Student: How does a nanobody grip a site where exposed hydrophobic side chains lie beside positive charges and bare loop backbone? The target is molybdopterin converting factor, with this sequence: MVKVKLFATLIGFTGKRAMEINGVKTVRELLDKMDELFPGFKKEIEKGFMILVNGRNIEHLQGPETPLKEDDTVSVFPPAGGG

The starting nanobody is: QVQLVESGGGLVQAGGSLRLSCAASGNLGNYVAVGWYRQTPGSQRELVATIVRIGSSYAGNTNYVDSVKGRFTISGDNAKNTVYLQMSSLKPEDTAVYYCNLDEIDEDDGGVYDYWGQGTQVTVSS

Computed backbone of the complex, before any changes:
Amino acid sequence: MVKVKLFATLIGFTGKRAMEINGVKTVRELLDKMDELFPGFKKEIEKGFMILVNGRNIEHLQGPETPLKEDDTVSVFPPAGGG
Amino acid sequence: QVQLVESGGGLVQAGGSLRLSCAASGNLGNYVAVGWYRQTPGSQRELVATIVRIGSSYAGNTNYVDSVKGRFTISGDNAKNTVYLQMSSLKPEDTAVYYCNLDEIDEDDGGVYDYWGQGTQVTVSS
Repeated sequence: MVKVKLFATLIGFTGKRAMEINGVKTVRELLDKMDELFPGFKKEIEKGFMILVNGRNIEHLQGPETPLKEDDTVSVFPPAGGG
Repeated sequence: QVQLVESGGGLVQAGGSLRLSCAASGNLGNYVAVGWYRQTPGSQRELVATIVRIGSSYAGNTNYVDSVKGRFTISGDNAKNTVYLQMSSLKPEDTAVYYCNLDEIDEDDGGVYDYWGQGTQVTVSS
């Protein structure tokens, strides 16, 4: 199982702070599954949300193709705002 | 490891204002989300407002539940590592126990650490 942690507007969007997702092998597959469960999820995160796998931003990994394994934690975290 | 100290609750008349504070102690990682939640008896905790901290700065990425937009403001003080909820134009329906929540994402072990304050009562009389 992959653990998903949600922040900021995503908490209100999904009604959840955390959830578990099965059957995904990459970040891309996870995001596809989340968008299926919560229509509009991908559009919401296109507002500049970061995706962290075990605390590391996927921009420093393999991007959407970053592999996921059992018990990984994926955090969908908002960007720094200018104020 | 992180402790949260809440203050600022109390009794206030409708239309009044209160400022809640949530002071965090300890060293925090680079990715922190702080939120205020509220709860009435018989209900689940409801998100009220969130702010994020990246590095050592509360950078503004703020969000509010619709029922408080324009009345409540969440802000952070980097030097004190304290988050505030400024509540204005208070209504009786804002009466609840308000909880501070802090989620820290640890880049070293990959864990997400979740901390809650003890809660502070806000009572708005008509």

Tutor: It has to cover the greasy surface while giving any polar group it buries a partner. With each chain numbered sequentially, not by an antibody scheme, the target's strands present Phe7, Met50, Leu52, Phe77 and Lys5. Its loops supply Arg17 and the stretch from Pro78 to Gly81. All the structures and binding changes here are computed predictions, not observations.

Student: Each trial mutates the nanobody and is compared with the running best, initially the starting design. What do V32N and A33V in CDR1 do together with I54S in CDR2?

Tutor: They are predicted to diminish binding, so the starting design stays. In it, Val32 grazes the target's Phe77, Ala33 rests against Phe7 and Phe77, and Ile54 covers Phe77, Pro79 and Ala80. The variant has no reliable pose. Serine offers less hydrophobic surface than isoleucine, but no single mutation can be blamed.

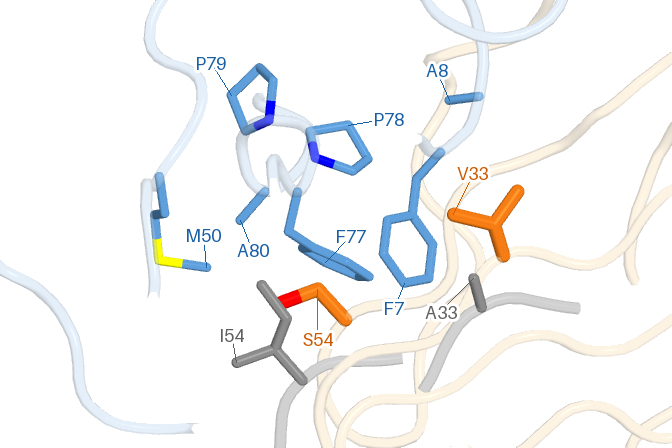
A33V and I54S near the target's Phe7, Phe77 and Pro79, with old side chains gray, new ones orange and target residues blue. Here and below, any dashes link polar atoms that lie close in one sampled model; some don't hold up in repeat predictions, and the text doesn't count them.

Student: What about Y31A, V52Y and I105L?

Tutor: Computed binding goes down sharply, and the set is dropped. The binder's Tyr31 lies on Met50, Leu52 and Phe77, its Val52 on Phe77 and Pro78, and its Ile105 on Phe7, Leu52 and Phe77. The variant cannot be placed with confidence, perhaps because so much of the packing around Phe77 changes at once.

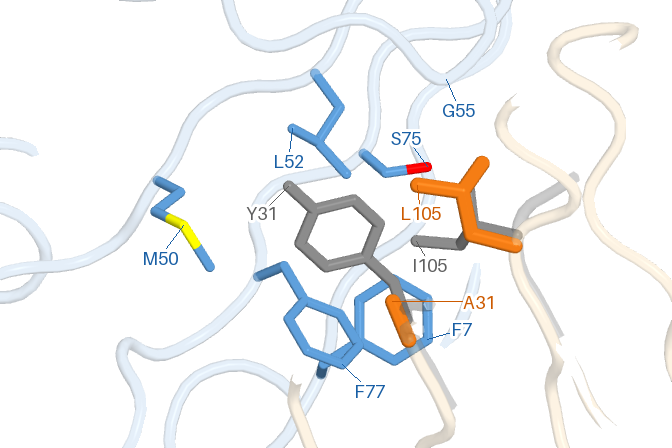
I105L and Y31A overlaid on the earlier pose, near the target's Phe7, Met50, Leu52 and Phe77.

Student: And D103E, in CDR3?

Tutor: It is predicted to boost binding and becomes the running best. Asp103 packs against the target's Phe7 and forms a salt bridge with Arg17. Glu103 does the same and also pairs with Lys5, although the binder's Ala33 loses touch with Phe77. The extra methylene probably lets the carboxylate reach more of the positive charge.

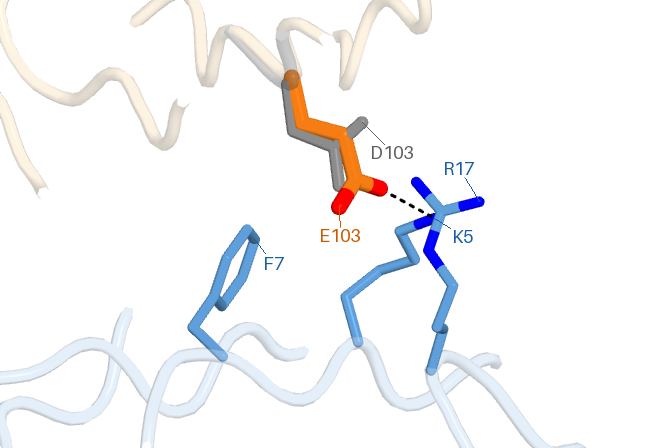
D103E with the target's Lys5, Phe7 and Arg17.

Student: How does D114M fare, also in CDR3?

Tutor: It is predicted to destabilize the complex, so Asp114 stays. Its salt bridge with the target's Arg17 gives way to simple packing by methionine, while the binder's Ala33 trades Phe7 for Phe77. Nonpolar contact seems a poor substitute for pairing the charge.

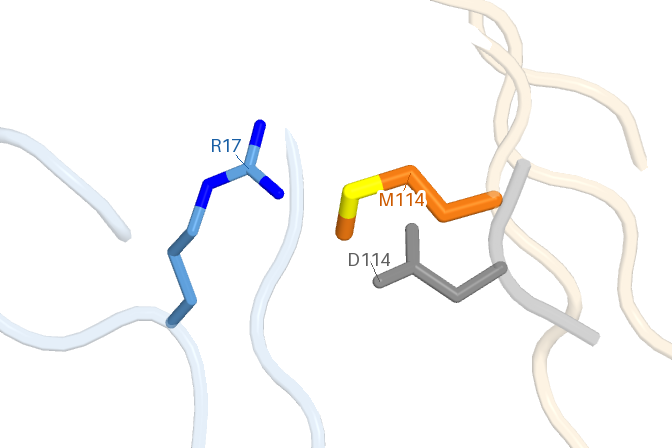
D114M beside the target's Arg17.

Student: Suppose we combine A59V, N101V and G110K.

Tutor: That is predicted to be strongly deleterious and is not kept. The binder's Ala59 packs against Ala80 and shares a backbone hydrogen bond with Gly81, whereas valine only skims Pro79 and Gly81. Val101 loses Asn101's hydrogen bond to Arg17. Lys110, like the glycine before it, hardly meets the target, though the binder's Glu107 settles against Gly55. The lost hydrogen bonds are plausible causes, but their effects cannot be separated.

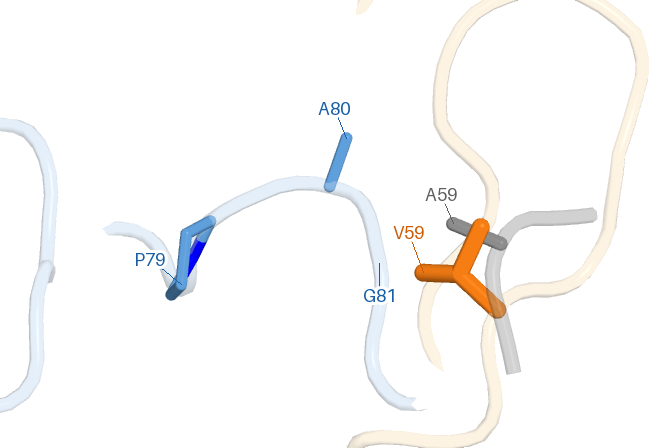
A59V near the target's Pro79, Ala80 and Gly81.

Student: What does G110D do alone?

Tutor: Computed binding goes down, and glycine is retained. Gly110 in CDR3 brushes the target's Asn54 and Gly55. Aspartate packs against Asn54, and the binder's Glu107 gains contact with Gly55. Added contact does not explain a loss; possibly this already acidic loop needs glycine's flexibility more than another charge.

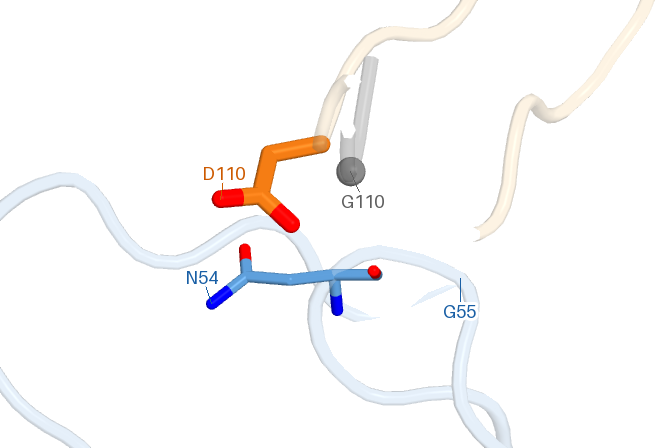
G110D with the target's Asn54 and Gly55.

Student: Take R53L, I54P and I105Q together.

Tutor: They are predicted to diminish binding greatly, leaving the running best unchanged. No dependable pose emerges. The binder's Arg53 only grazes Phe77, but Ile54 covers Phe77 and Ala80, and Ile105 covers Phe7, Leu52 and Phe77. Proline could distort CDR2, and glutamine could bring an unpartnered amide onto hydrophobic surface, though neither is tested alone.

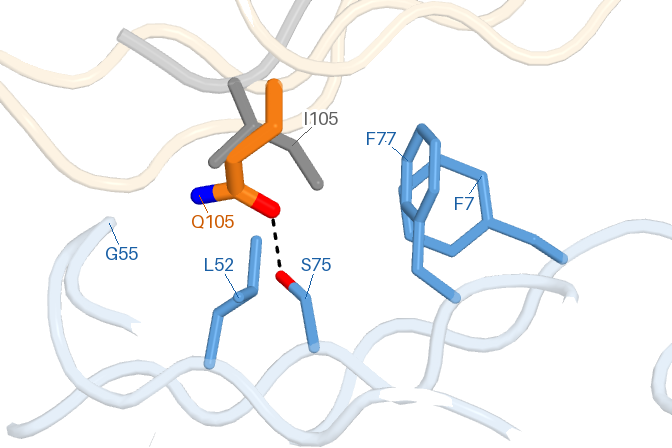
I105Q near the target's Phe7, Leu52 and Phe77.

Student: What happens with V32N by itself?

Tutor: It is predicted to be deleterious, so Val32 remains. Both side chains make only glancing contact with the target's Phe77, which leaves the result unexplained. Valine may help shape CDR1 for its neighbours.

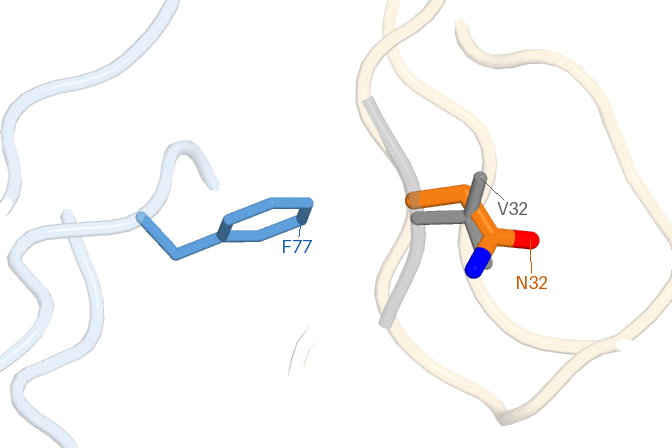
V32N beside the target's Phe77.

Student: And V52S, in CDR2?

Tutor: This one is predicted to stabilize the complex, and it joins D103E in the running best. Valine packs against the target's Phe77 and Pro78. Serine keeps only Phe77, but the binder's Ala33 regains its own contact with that ring. A smaller side chain may let the neighbouring loops seat more comfortably.

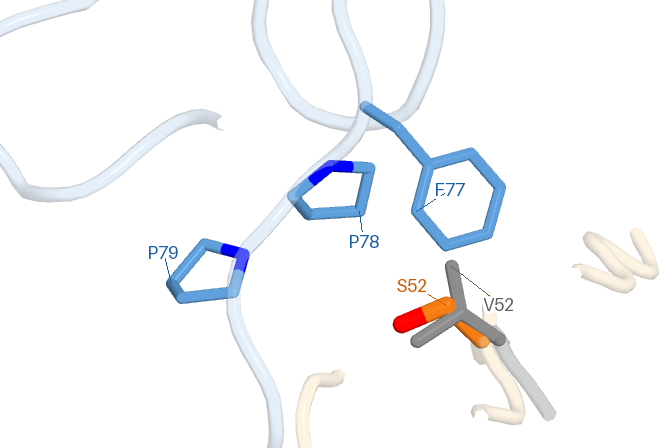
V52S with the target's Phe77, Pro78 and Pro79.

Student: What does the reversal E103D do in this background?

Tutor: Computed binding goes down, so Glu103 stays. Aspartate holds on to the target's Phe7 and Arg17 but loses the salt bridge with Lys5, and the binder's Ala33 slips off Phe77. Glutamate is favored in both backgrounds, which supports the idea that reach matters as well as charge.

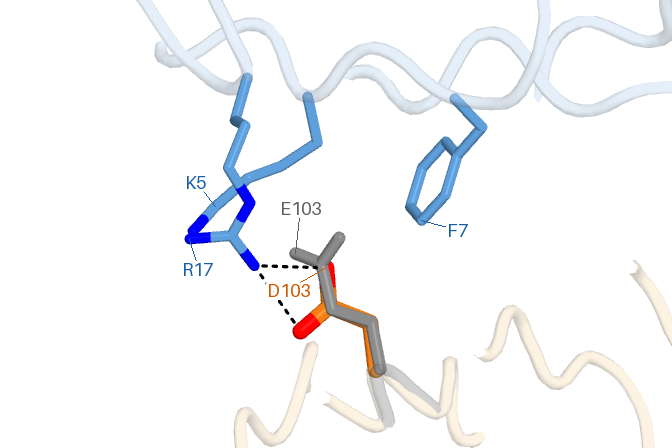
E103D with the target's Lys5, Phe7 and Arg17.

Student: How about S52T, A59I and I105L?

Tutor: The combination is predicted to destabilize the complex severely and is discarded. In the running best, Ser52 touches Phe77, Ala59 now merely skims Gly81 and Gly82, and Ile105 lies on Phe7, Leu52 and Phe77. The variant's placement is uncertain. Both sets containing I105L fare badly, which casts suspicion on that change of branching without isolating it.

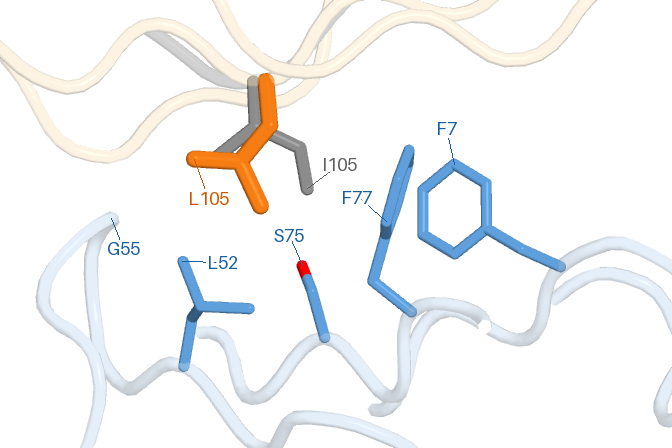
I105L near the target's Phe7, Leu52 and Phe77.

Student: What is the prediction for V32L?

Tutor: It is predicted to diminish binding and is not adopted. Leucine grazes the target's Phe77 just as valine does. Elsewhere, the binder's Asn63 gains packing with Ala8, while Ala33 loses Phe77. Since polar asparagine and hydrophobic leucine both fall short, valine's compact, branched shape may be what counts.

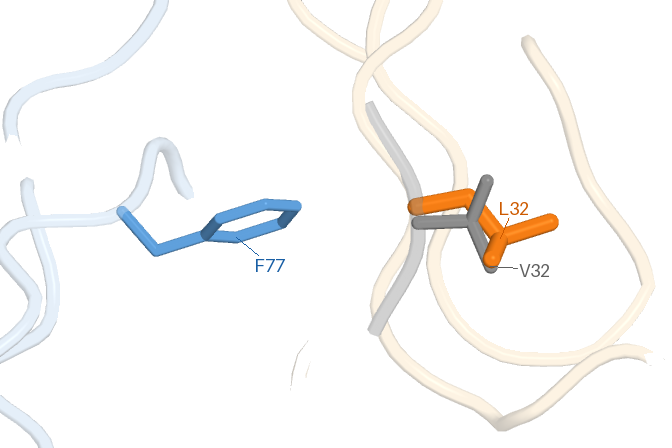
V32L beside the target's Phe77.

Student: And for D114Q?

Tutor: Computed binding goes down steeply, so Asp114 again stays. Glutamine still hydrogen bonds to the target's Arg17, but the salt bridge is gone. Both neutral replacements lose ground, suggesting that the negative charge matters. The contacts do not show why glutamine's loss is larger than methionine's.

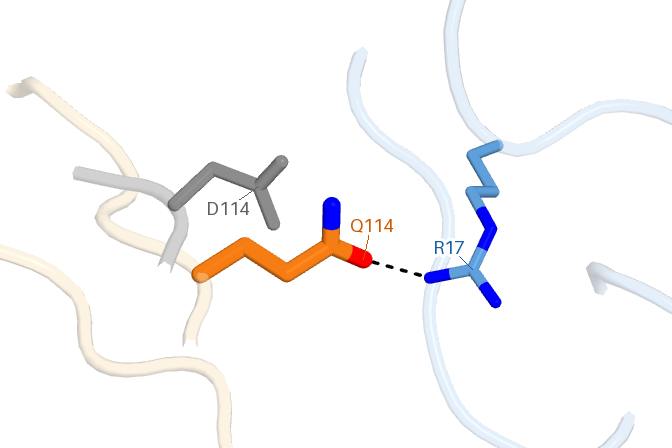
D114Q beside the target's Arg17.

Student: What does Y58N do, in CDR2?

Tutor: It is predicted to be neutral, and the running best keeps Tyr58. Neither residue makes lasting contact with the target, so removing the ring presumably leaves the interface undisturbed.

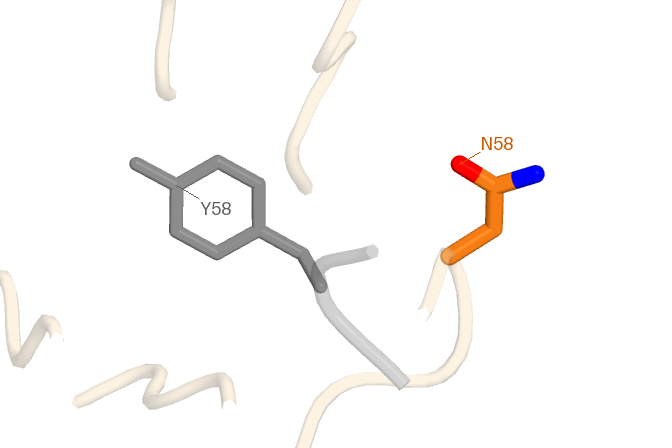
Y58N, with the old binder overlaid on the new pose and no target residue close enough to draw.

Student: And A59Q, next door?

Tutor: Computed binding is essentially unchanged, and Ala59 stays. Alanine brushes the target's Gly81 and Gly82, and glutamine adds only a light touch on Ala80. This edge of the site appears to have room for a longer side chain without rewarding it.

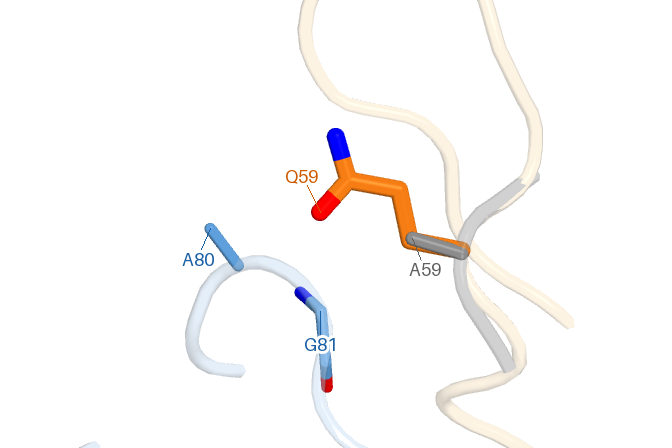
A59Q near the target's Ala80 and Gly81.

Student: What comes of Y31W, V32W and N101W?

Tutor: They are predicted to be highly deleterious, and none is carried forward. They replace Tyr31 on the target's Met50, Leu52 and Phe77, Val32 at the rim of Phe77, and Asn101, which hydrogen bonds to Arg17. No trustworthy pose results. So much added bulk could crowd the interface, but the individual effects are unknown.

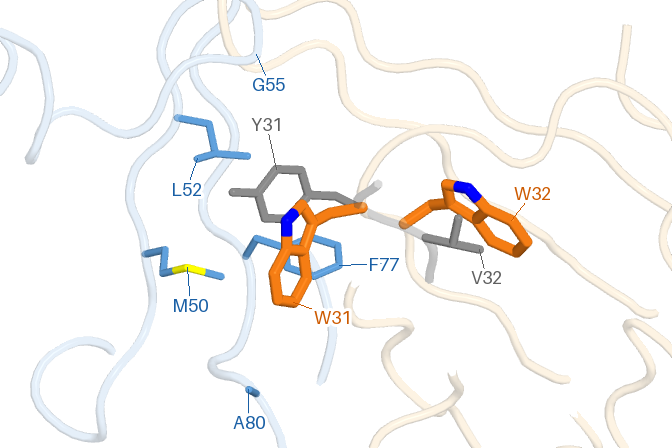
Y31W and V32W overlaid on the earlier pose, near the target's Met50, Leu52 and Phe77.

Student: How does A33L fare?

Tutor: It is predicted to destabilize the complex, so Ala33 is retained. Leucine keeps alanine's contacts with the target's Phe7 and Phe77 and adds Ala8. Around Pro79, the binder's Ser52 gains a hydrogen bond to the backbone, while Asn61 exchanges its own for packing. Asn101 also loses its hydrogen bond to Arg17, and Asp114 its salt bridge. Leucine seems to gain local packing by shifting the binder away from useful polar contacts.

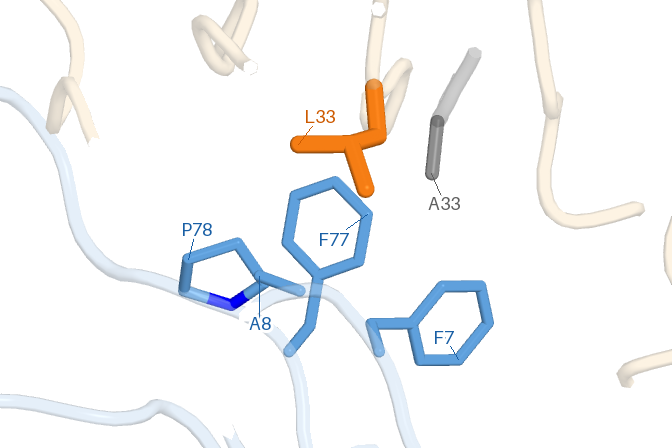
A33L with the target's Phe7, Ala8, Phe77 and Pro78.

Student: What about Y31M?

Tutor: It is predicted to diminish binding drastically, and Tyr31 stays. Tyrosine spans the target's Met50, Leu52 and Phe77, while the methionine variant has no convincing pose. As this is the only mutation, it shows how much the design depends on that residue. A flexible chain probably cannot replace the broad, rigid ring.

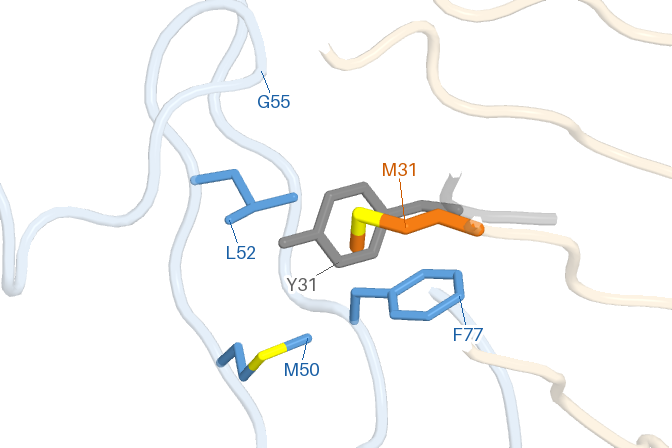
Y31M near the target's Met50, Leu52 and Phe77.

Student: And A33Q with R53F and D106N?

Tutor: Together they are predicted to boost binding, giving a new running best. Gln33 keeps alanine's contact with the target's Phe7, gives up Phe77 and hydrogen bonds to the backbone of Ala8. Phe53 and Asn106, like their predecessors, only graze Phe77 and Gly55 respectively, and the binder's Ser52 gains packing with Pro78. Glutamine is about as bulky as leucine but can satisfy a backbone group. That is a plausible source of the gain, though no variant isolates it.

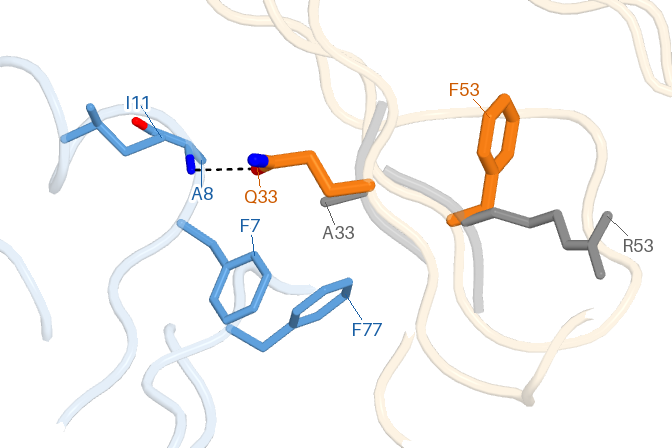
A33Q and R53F near the target's Phe7, Ala8, Ile11 and Phe77.

Student: Which design comes out best overall?

Tutor: That one, carrying A33Q, V52S, R53F, D103E and D106N. Its modelled interface is confident, and it is predicted to bind far better than the starting design. Its sequence is: QVQLVESGGGLVQAGGSLRLSCAASGNLGNYVQVGWYRQTPGSQRELVATISFIGSSYAGNTNYVDSVKGRFTISGDNAKNTVYLQMSSLKPEDTAVYYCNLEEINEDDGGVYDYWGQGTQVTVSS

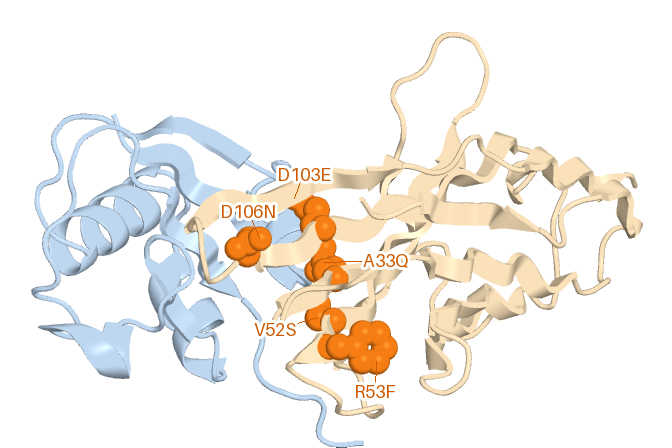
The final complex, with the target pale blue, the binder pale orange and side chains that differ from the start as orange spheres.

Student: So what does this target want from a binder?

Tutor: The predictions favor a closely fitted hydrophobic cover over the target's Phe7, Met50, Leu52 and Phe77. The binder supplies it with the aromatic ring of Tyr31, plus Ile54 and Ile105, although those isoleucines are never changed alone. Nearby, small Ser52 and compact Val32 are preferred.

They also favor acidic side chains facing the target's Arg17: Asp114 and Glu103, supported by hydrogen bonds from Tyr37 and Asn101. Glutamate beats aspartate at position 103, though its salt bridge with Lys5 is not seen in the final model. Along the target's exposed backbone, amides provide the partners, with Gln33 and Asn63 bonding to Ala8, and Asn61 to Pro79.

The changes to avoid in the binder are removing the ring at position 31, neutralizing 114, shortening 103, and putting leucine at 33 or aspartate at 110. Positions 58 and 59 tolerate the single substitutions tried. Extra contact alone is a poor guide, especially when it comes at the expense of the polar network around Arg17.